# Tuning a minibinder against HPV32 E6

This site on protein E6 of human papillomavirus type 32 mixes greasy aromatic and aliphatic side chains with charged ones, mostly basic. The chemical problem is to cover the nonpolar surface without stripping water from charges and leaving them unpaired.

Target: MASTSASSQPSTLYQLCKDFGLTLRNLQICCIWCKNHLTSAEAYAYHFKDLHVVWKKGFPYAACAFCLEFYSKVCALRHYDRSAFWHTVEQETGLLLEEQIIRCAICQKPLSPSEKDHHIYNGRHFRFILNRWTGRCTQCRE

Starting minibinder, 74 residues: NLYESRRERIKSMIRLFRRNGFDEVADKLQELLDELTEENVEEINERYEEILIDFFKKQGMGGISESPVEVVIN

The predicted pose of the binder on its target:
Amino acid sequence: MASTSASSQPSTLYQLCKDFGLTLRNLQICCIWCKNHLTSAEAYAYHFKDLHVVWKKGFPYAACAFCLEFYSKVCALRHYDRSAFWHTVEQETGLLLEEQIIRCAICQKPLSPSEKDHHIYNGRHFRFILNRWTGRCTQCRE
Amino acid sequence: NLYESRRERIKSMIRLFRRNGFDEVADKLQELLDELTEENVEEINERYEEILIDFFKKQGMGGISESPVEVVIN
């Protein structure tokens, strides 16, 4: 028996579903941290945030909304380094703001172009946390 | 400043725990928030982290330093 995707344990929920003939609606996946099943809404959100499947002892996991927000806030607390405006972010990364993925520090959603523009035109800082530049999406903006 | 930042972070965490039905933890955090002053920020921060670590243990979750959010990003 040859696993056509064994060397490529799927890293996304989309591919996981495709490999097993499932949909996100039918997928039953547990949180890597609390082990509770994700709701359908949580699985869709996880997929659209472009987050990765975590494989532990051959079993796939994702993250529920509570744990994702919880650990994001803990990460920000413990690993905050510095803040900077958009020019400095581009200078330090060598990439235009539009050419790089910048996630919300609270919910890990990749910022849309308009969410990045908001930081530029309203003078909002990006924050360097655990070797990544982060910002705030519209829903997590205070 | 540090005081304002900590105040807002504790309030944010309280909302998260209450929204998810962890009222006992939220109550403990509220007590810290009520006690917070500009003079005791570091002490409050240490106690804040202890409450979070205790929550980890009771829920069977990984430790703060051992389960960074990075595992789902990379």

Every binding verdict here comes from evaluating a predicted structure, so neither structures nor outcomes are measured. Each round applies swaps to the reference, meaning the best design so far. Residues belong to the binder unless marked as the target's.

## Round 1: Y to A at 48, N to R at 74

If I had to sum up the predicted effect of Y to A at position 48 plus N to R at position 74 in a word, it'd be neutral. A48 gives up contact with target L77. R74 keeps the backbone hydrogen bond to target H52 but loses the bond to target R132. R6 and R9 now reach target L77, which may compensate. The reference stays.

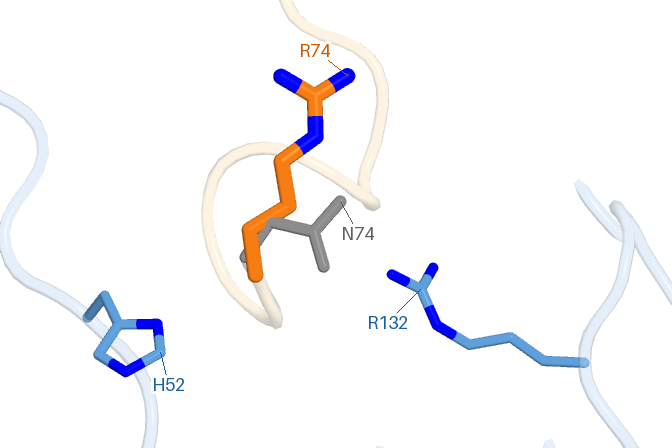
N to R at position 74 (old side chain gray, new orange), with target H52 and R132 (blue). Here and below, any dashes link polar atoms that lie close in one sampled model; the text follows the consensus of the predictions, so the two can differ.

## Round 2: R to E at 9, S to K at 12, N to F at 20

Our model estimates that R to E at position 9, S to K at position 12 and N to F at position 20 leave binding about unchanged. In the reference, R9 sits near like-charged target R127, S12 hydrogen-bonds to target K73, and N20 touches target F66. The variant's placement is too uncertain to interpret, and nothing carries forward.

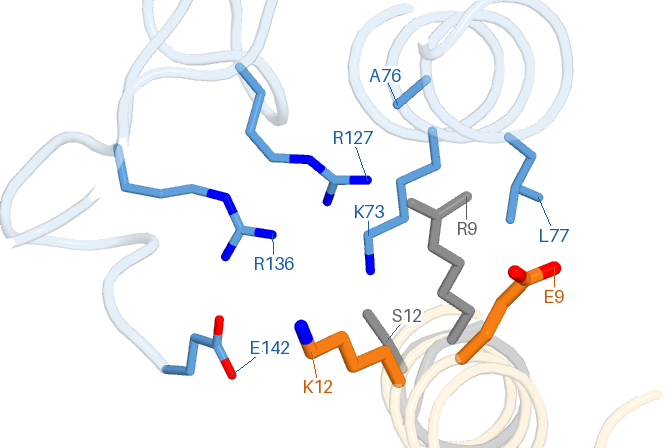
S to K at position 12 and R to E at position 9, with target K73, L77 and R127.

## Round 3: M to A at 61, V to I at 69

When you put in M to A at position 61 and V to I at position 69, predicted affinity holds. M61 spreads from its loop over target W33, C34, C67, F70 and Y71, of which alanine retains only Y71. The larger I69 adds target Y71 and S72, perhaps offsetting that loss. The reference is unchanged.

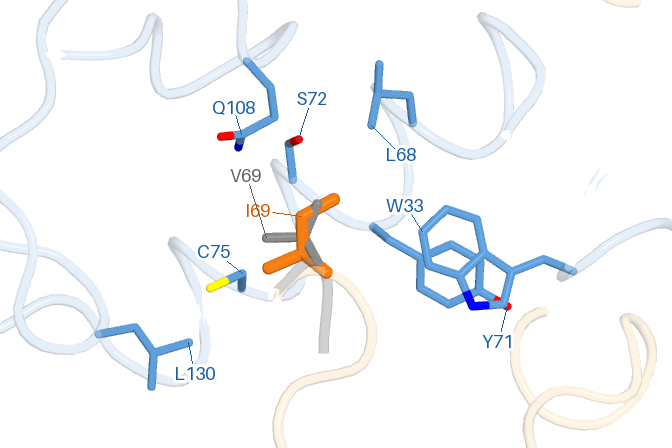
V to I at position 69, with target Y71, S72, C75 and Q108.

## Round 4: L to R at 16, V to F at 72

The variant with L to R at position 16 and V to F at position 72 is a weaker predicted binder than the reference, and is dropped. L16 lies against target F66, E69 and F70, and V72 against target W33 and Y46. Charge in the first patch or bulk in the second could hurt, but without a reliable new pose that is conjecture.

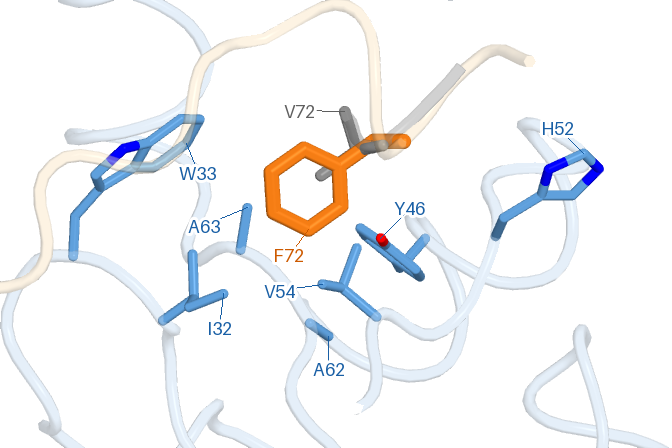
V to F at position 72, with target W33, Y46 and H52.

## Round 5: S to E at 12, L to F at 52, I to Y at 73

With S to E at position 12, L to F at position 52 and I to Y at position 73, the modelled variant seems to bind less strongly than the reference, which stays. Rings may fit poorly where L52 meets target F70 and I73 meets target R103, Q108 and R132, though the variant cannot be placed with confidence.

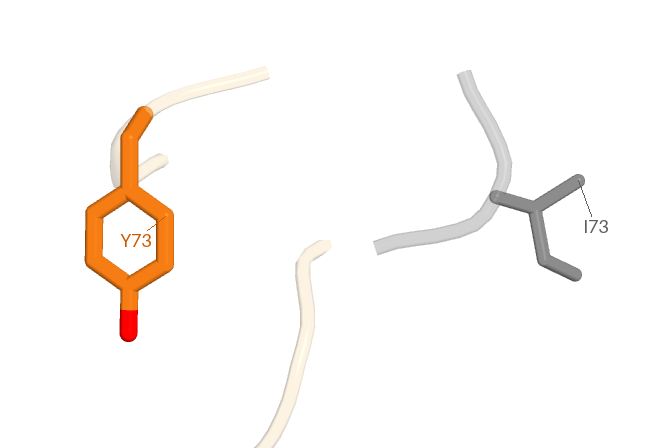
I to Y at position 73, with the old binder laid onto the new pose.

## Round 6: E to K at 66

The variant with E to K at position 66 is expected to bind about as well as the reference, and is not kept. E66 is a loop residue with no steady target partner, which may be why reversing its charge matters little. The new pose is uncertain.

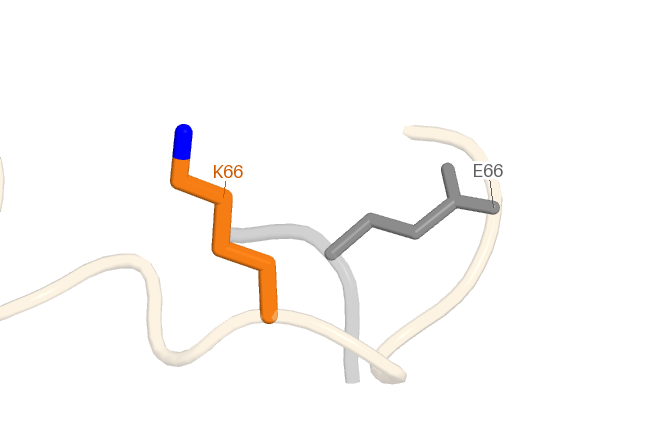
E to K at position 66, with no target residue close enough to draw.

## Round 7: F to Y at 22, M to A at 61, V to D at 71

My one-word summary of the prediction for F to Y at position 22, M to A at position 61 and V to D at position 71 is: better. Y22 keeps an aromatic ring against target F66, A61 trades methionine's broad contact for a brush with target W33, and D71 stays peripheral near target V54. These contacts don't explain the gain. All three swaps enter the reference.

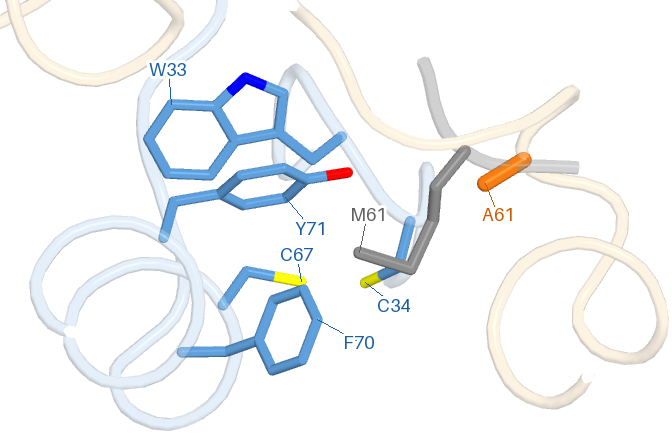
M to A at position 61, with target W33, C34, C67, F70 and Y71.

## Round 8: S to V at 67

Our model estimates that S to V at position 67 makes little difference to binding. Serine only grazes target L130, while valine rests against target I32 and its backbone hydrogen-bonds to target W33. Losses elsewhere, including P68 against target W33, may cancel that. The reference keeps serine.

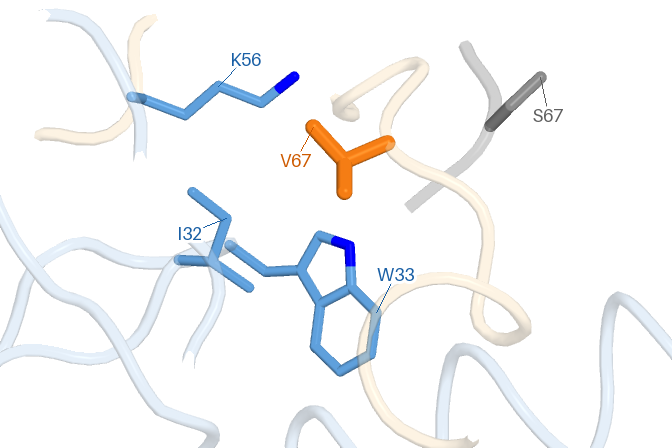
S to V at position 67, with target I32, W33 and K56 and the old binder overlaid on the new pose.

## Round 9: R to I at 9, V to Q at 69, E to A at 70

Put in R to I at position 9, V to Q at position 69 and E to A at position 70, and predicted affinity falls. I9 still touches target L77, while polar Q69 exchanges target Y71 and Q108 for C75. A70 loses both the contact with target L130 and the salt bridge to target R132, a plausible cost that this round cannot isolate. None is kept.

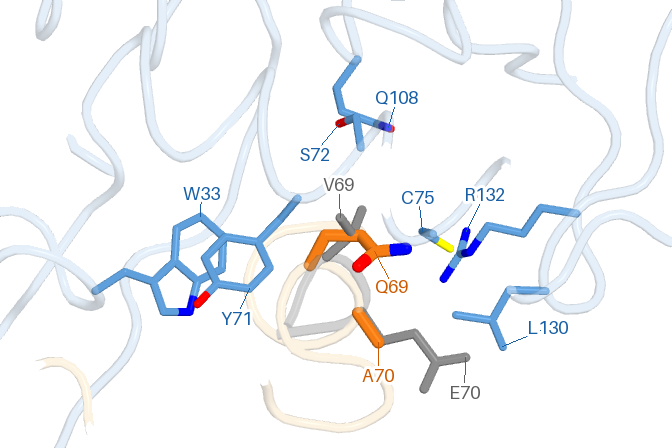
V to Q at position 69 and E to A at position 70, with target C75, L130 and R132.

## Round 10: F to L at 17, D to N at 34, I to E at 73

The variant with F to L at position 17, D to N at position 34 and I to E at position 73 is essentially no different in predicted binding, so the reference stands. L17 still covers target F66 and F70, and position 34 stays off the interface. E73 loses isoleucine's contacts with target R103, Q108 and R132, but the pose shifts and E49 gains a salt bridge to target R78, possibly balancing things.

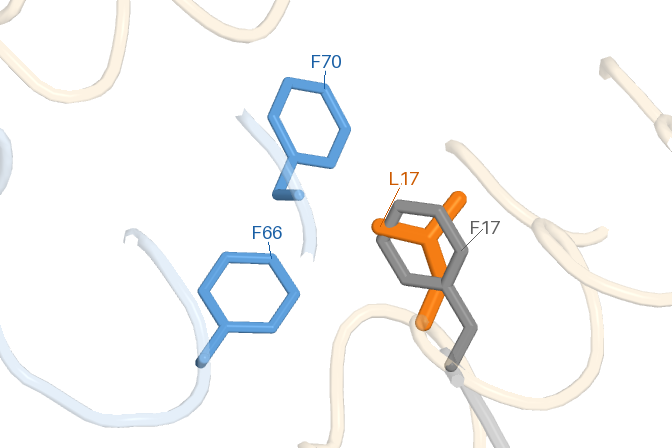
F to L at position 17, with target F66 and F70.

## Round 11: S to D at 12, P to W at 68

With S to D at position 12 and P to W at position 68, the modelled variant seems to bind far less strongly, and is discarded. In the reference, S12 hydrogen-bonds to target K73, and compact P68 in helix 4 sits against target W33 and Y71. Tryptophan might crowd those rings, but there is no dependable pose to check, and aspartate may share the blame.

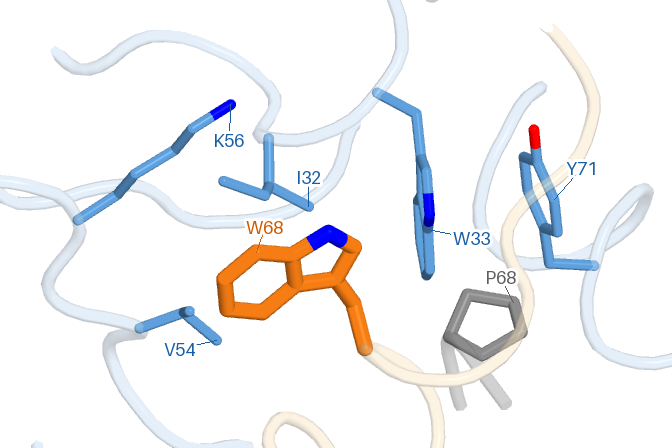
P to W at position 68, with target W33 and Y71.

## Round 12: V to I at 69

The variant with V to I at position 69 is predicted to bind slightly more avidly, and becomes the reference. Valine touches target Y71 and Q108, whereas isoleucine reaches target W33, Y71 and C75. Its extra carbon probably fills this nonpolar space better, although neighbouring P68 loses contact with the same rings.

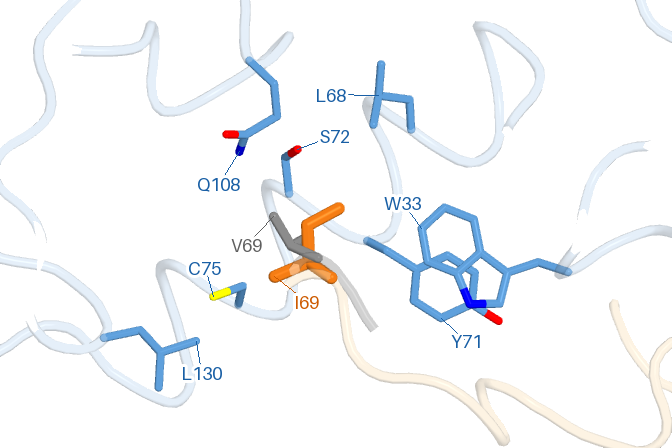
V to I at position 69, with target W33, Y71 and C75.

## Round 13: N to F at 20, V to D at 25, F to E at 56

Summed up briefly, the prediction for N to F at position 20, V to D at position 25 and F to E at position 56 is far better. N20 touches only target F66, while F20 spans target F66, E69 and F70. Position 56 leaves target F66, C67, F70 and Y71 to form a salt bridge with target R78. D25 has no steady contact.

The pose shifts, with S12 leaving target K73 for L77 and M13 settling against target V74 and L77. My inference is that helix 1 now covers the aromatic patch while helix 3 pairs with the arginine, but no swap earns sole credit. All three carry forward.

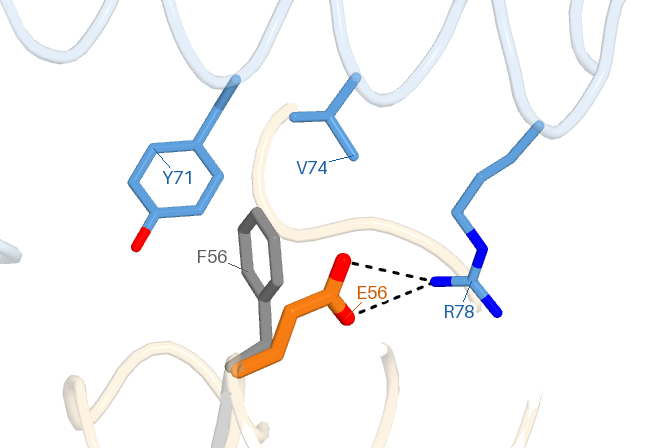
F to E at position 56, with target Y71, V74 and R78 and the old binder overlaid on the new pose.

## Round 14: Q to H at 59, E to K at 66

Our model estimates that Q to H at position 59 with E to K at position 66 boosts binding slightly. Q59 merely skims target W33, K35 and Y71, whereas H59 makes a backbone hydrogen bond with that tyrosine. Position 66 leans on target L130 with either charge, and A61 gains target I32. The added contacts may explain the edge, and both swaps join the reference.

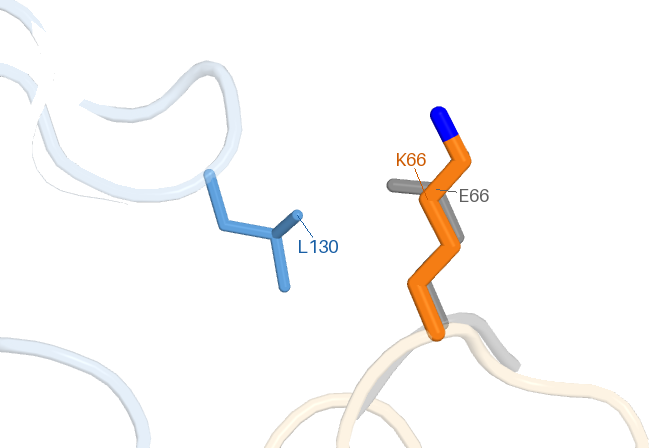
E to K at position 66, with target L130.

## Round 15: M to D at 13, I to W at 53, V to T at 72

When you introduce M to D at position 13, I to W at position 53 and V to T at position 72, computed affinity drops. In a shifted pose, D13 trades nonpolar contact with target V74 and L77 for a salt bridge to target K73. W53, like isoleucine, hardly reaches target R78. T72 keeps valine's contacts but brings a hydroxyl beside target W33 and Y46, where shedding water may be costly. The reference stays.

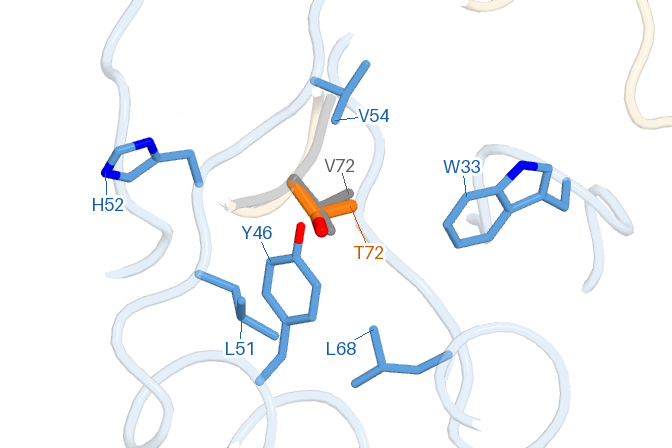
V to T at position 72, with target W33, Y46 and H52.

## Round 16: S to K at 12, I to T at 53

The variant with S to K at position 12 and I to T at position 53 is a stronger predicted binder, and replaces the reference. K12 lies against target L77, as serine does. T53 turns a marginal touch on target R78 into a hydrogen bond, and E49 adds a backbone hydrogen bond there. Satisfying that arginine is a plausible reason, though lysine may contribute.

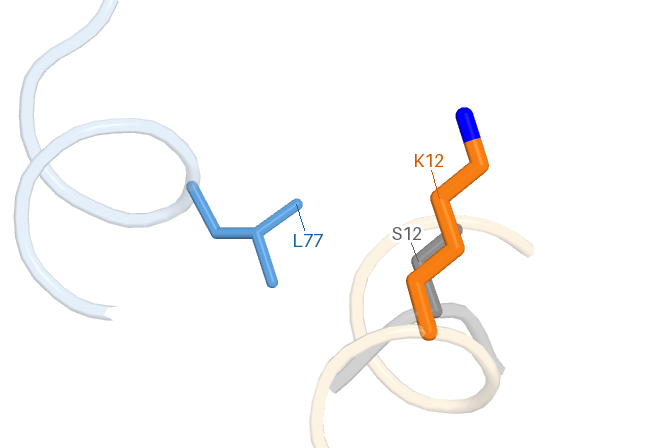
S to K at position 12, with target L77.

## Round 17: M to A at 13, I to L at 73

With M to A at position 13 and I to L at position 73, the modelled variant seems to bind about as strongly as the reference. Small A13 loses target V74 and most of its hold on target L77. L73 keeps target R103 and R132 and adds Q108, while R9 picks up target L77, perhaps making up the difference. Neither swap is kept.

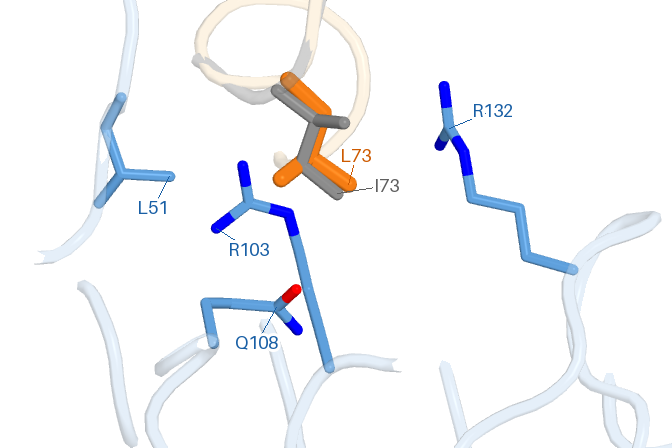
I to L at position 73, with target R103, Q108 and R132.

## Round 18: F to E at 20, V to I at 72

The variant with F to E at position 20 and V to I at position 72 is expected to bind far less avidly, and is dropped. E20 still touches target F66 and F70, but offers them a charge in place of a ring and loses contact with acidic target E69. I72 keeps valine's contacts and adds target L51. I suspect the glutamate, though crowding by isoleucine cannot be excluded.

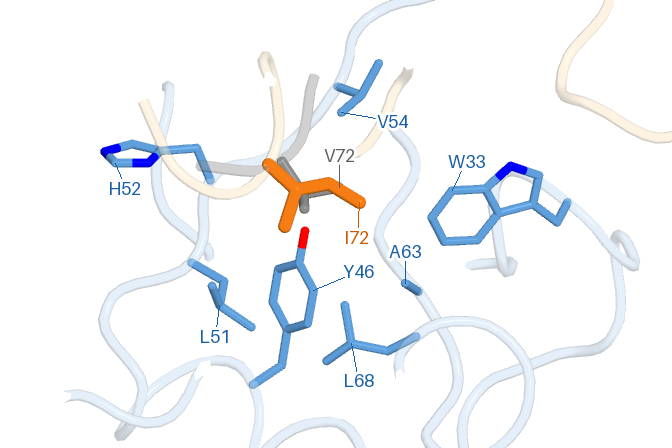
V to I at position 72, with target W33, Y46, L51 and H52.

## What this target wants

The best design is the reference from round 16, which has a confidently modelled interface and is predicted to bind far better than the start. It carries K12, F20, Y22, D25, T53, E56, H59, A61, K66, I69 and D71.

Final sequence: NLYESRRERIKKMIRLFRRFGYDEDADKLQELLDELTEENVEEINERYEEILTDFEKKHGAGGISKSPIEDVIN

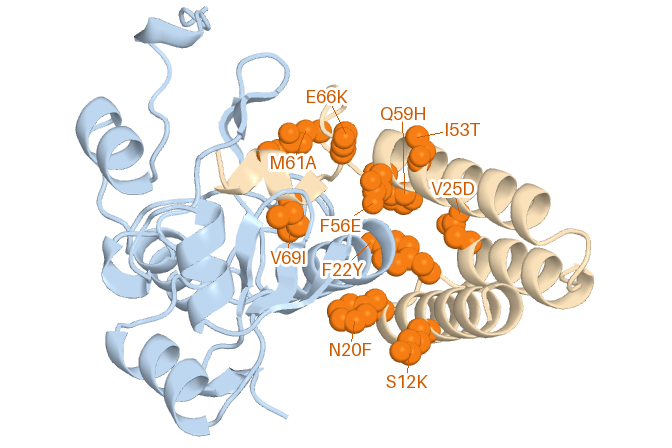
The final complex, with the target pale blue, the binder pale orange and side chains that differ from the start as orange spheres.

The predictions favor a nonpolar face on helix 1, with M13, L16, F17 and an aromatic F20 covering target F66, F70, V74 and L77, and R19 pairing with target E69. On helix 3, they favor acids and a hydroxyl (E49, E56, T53) around target R78, while F55 covers target F70 and Y71.

On helix 4, they favor modest nonpolar side chains: P68 and I69 by target Y71, and V72 against target W33 and Y46 with its backbone bonded to target H52. E70 supplies an acid for target R132, and position 73 appears more forgiving.

The predictions argue against charge at 16 or 20, acids at 12 or 13, large rings at 68, 72 or 73, a polar side chain at 69 or 72, and losing the acid at 70. Those warnings all come from combined swaps, so treat them as inferences. The only predicted gain traced to a single swap is the slight one from isoleucine at 69.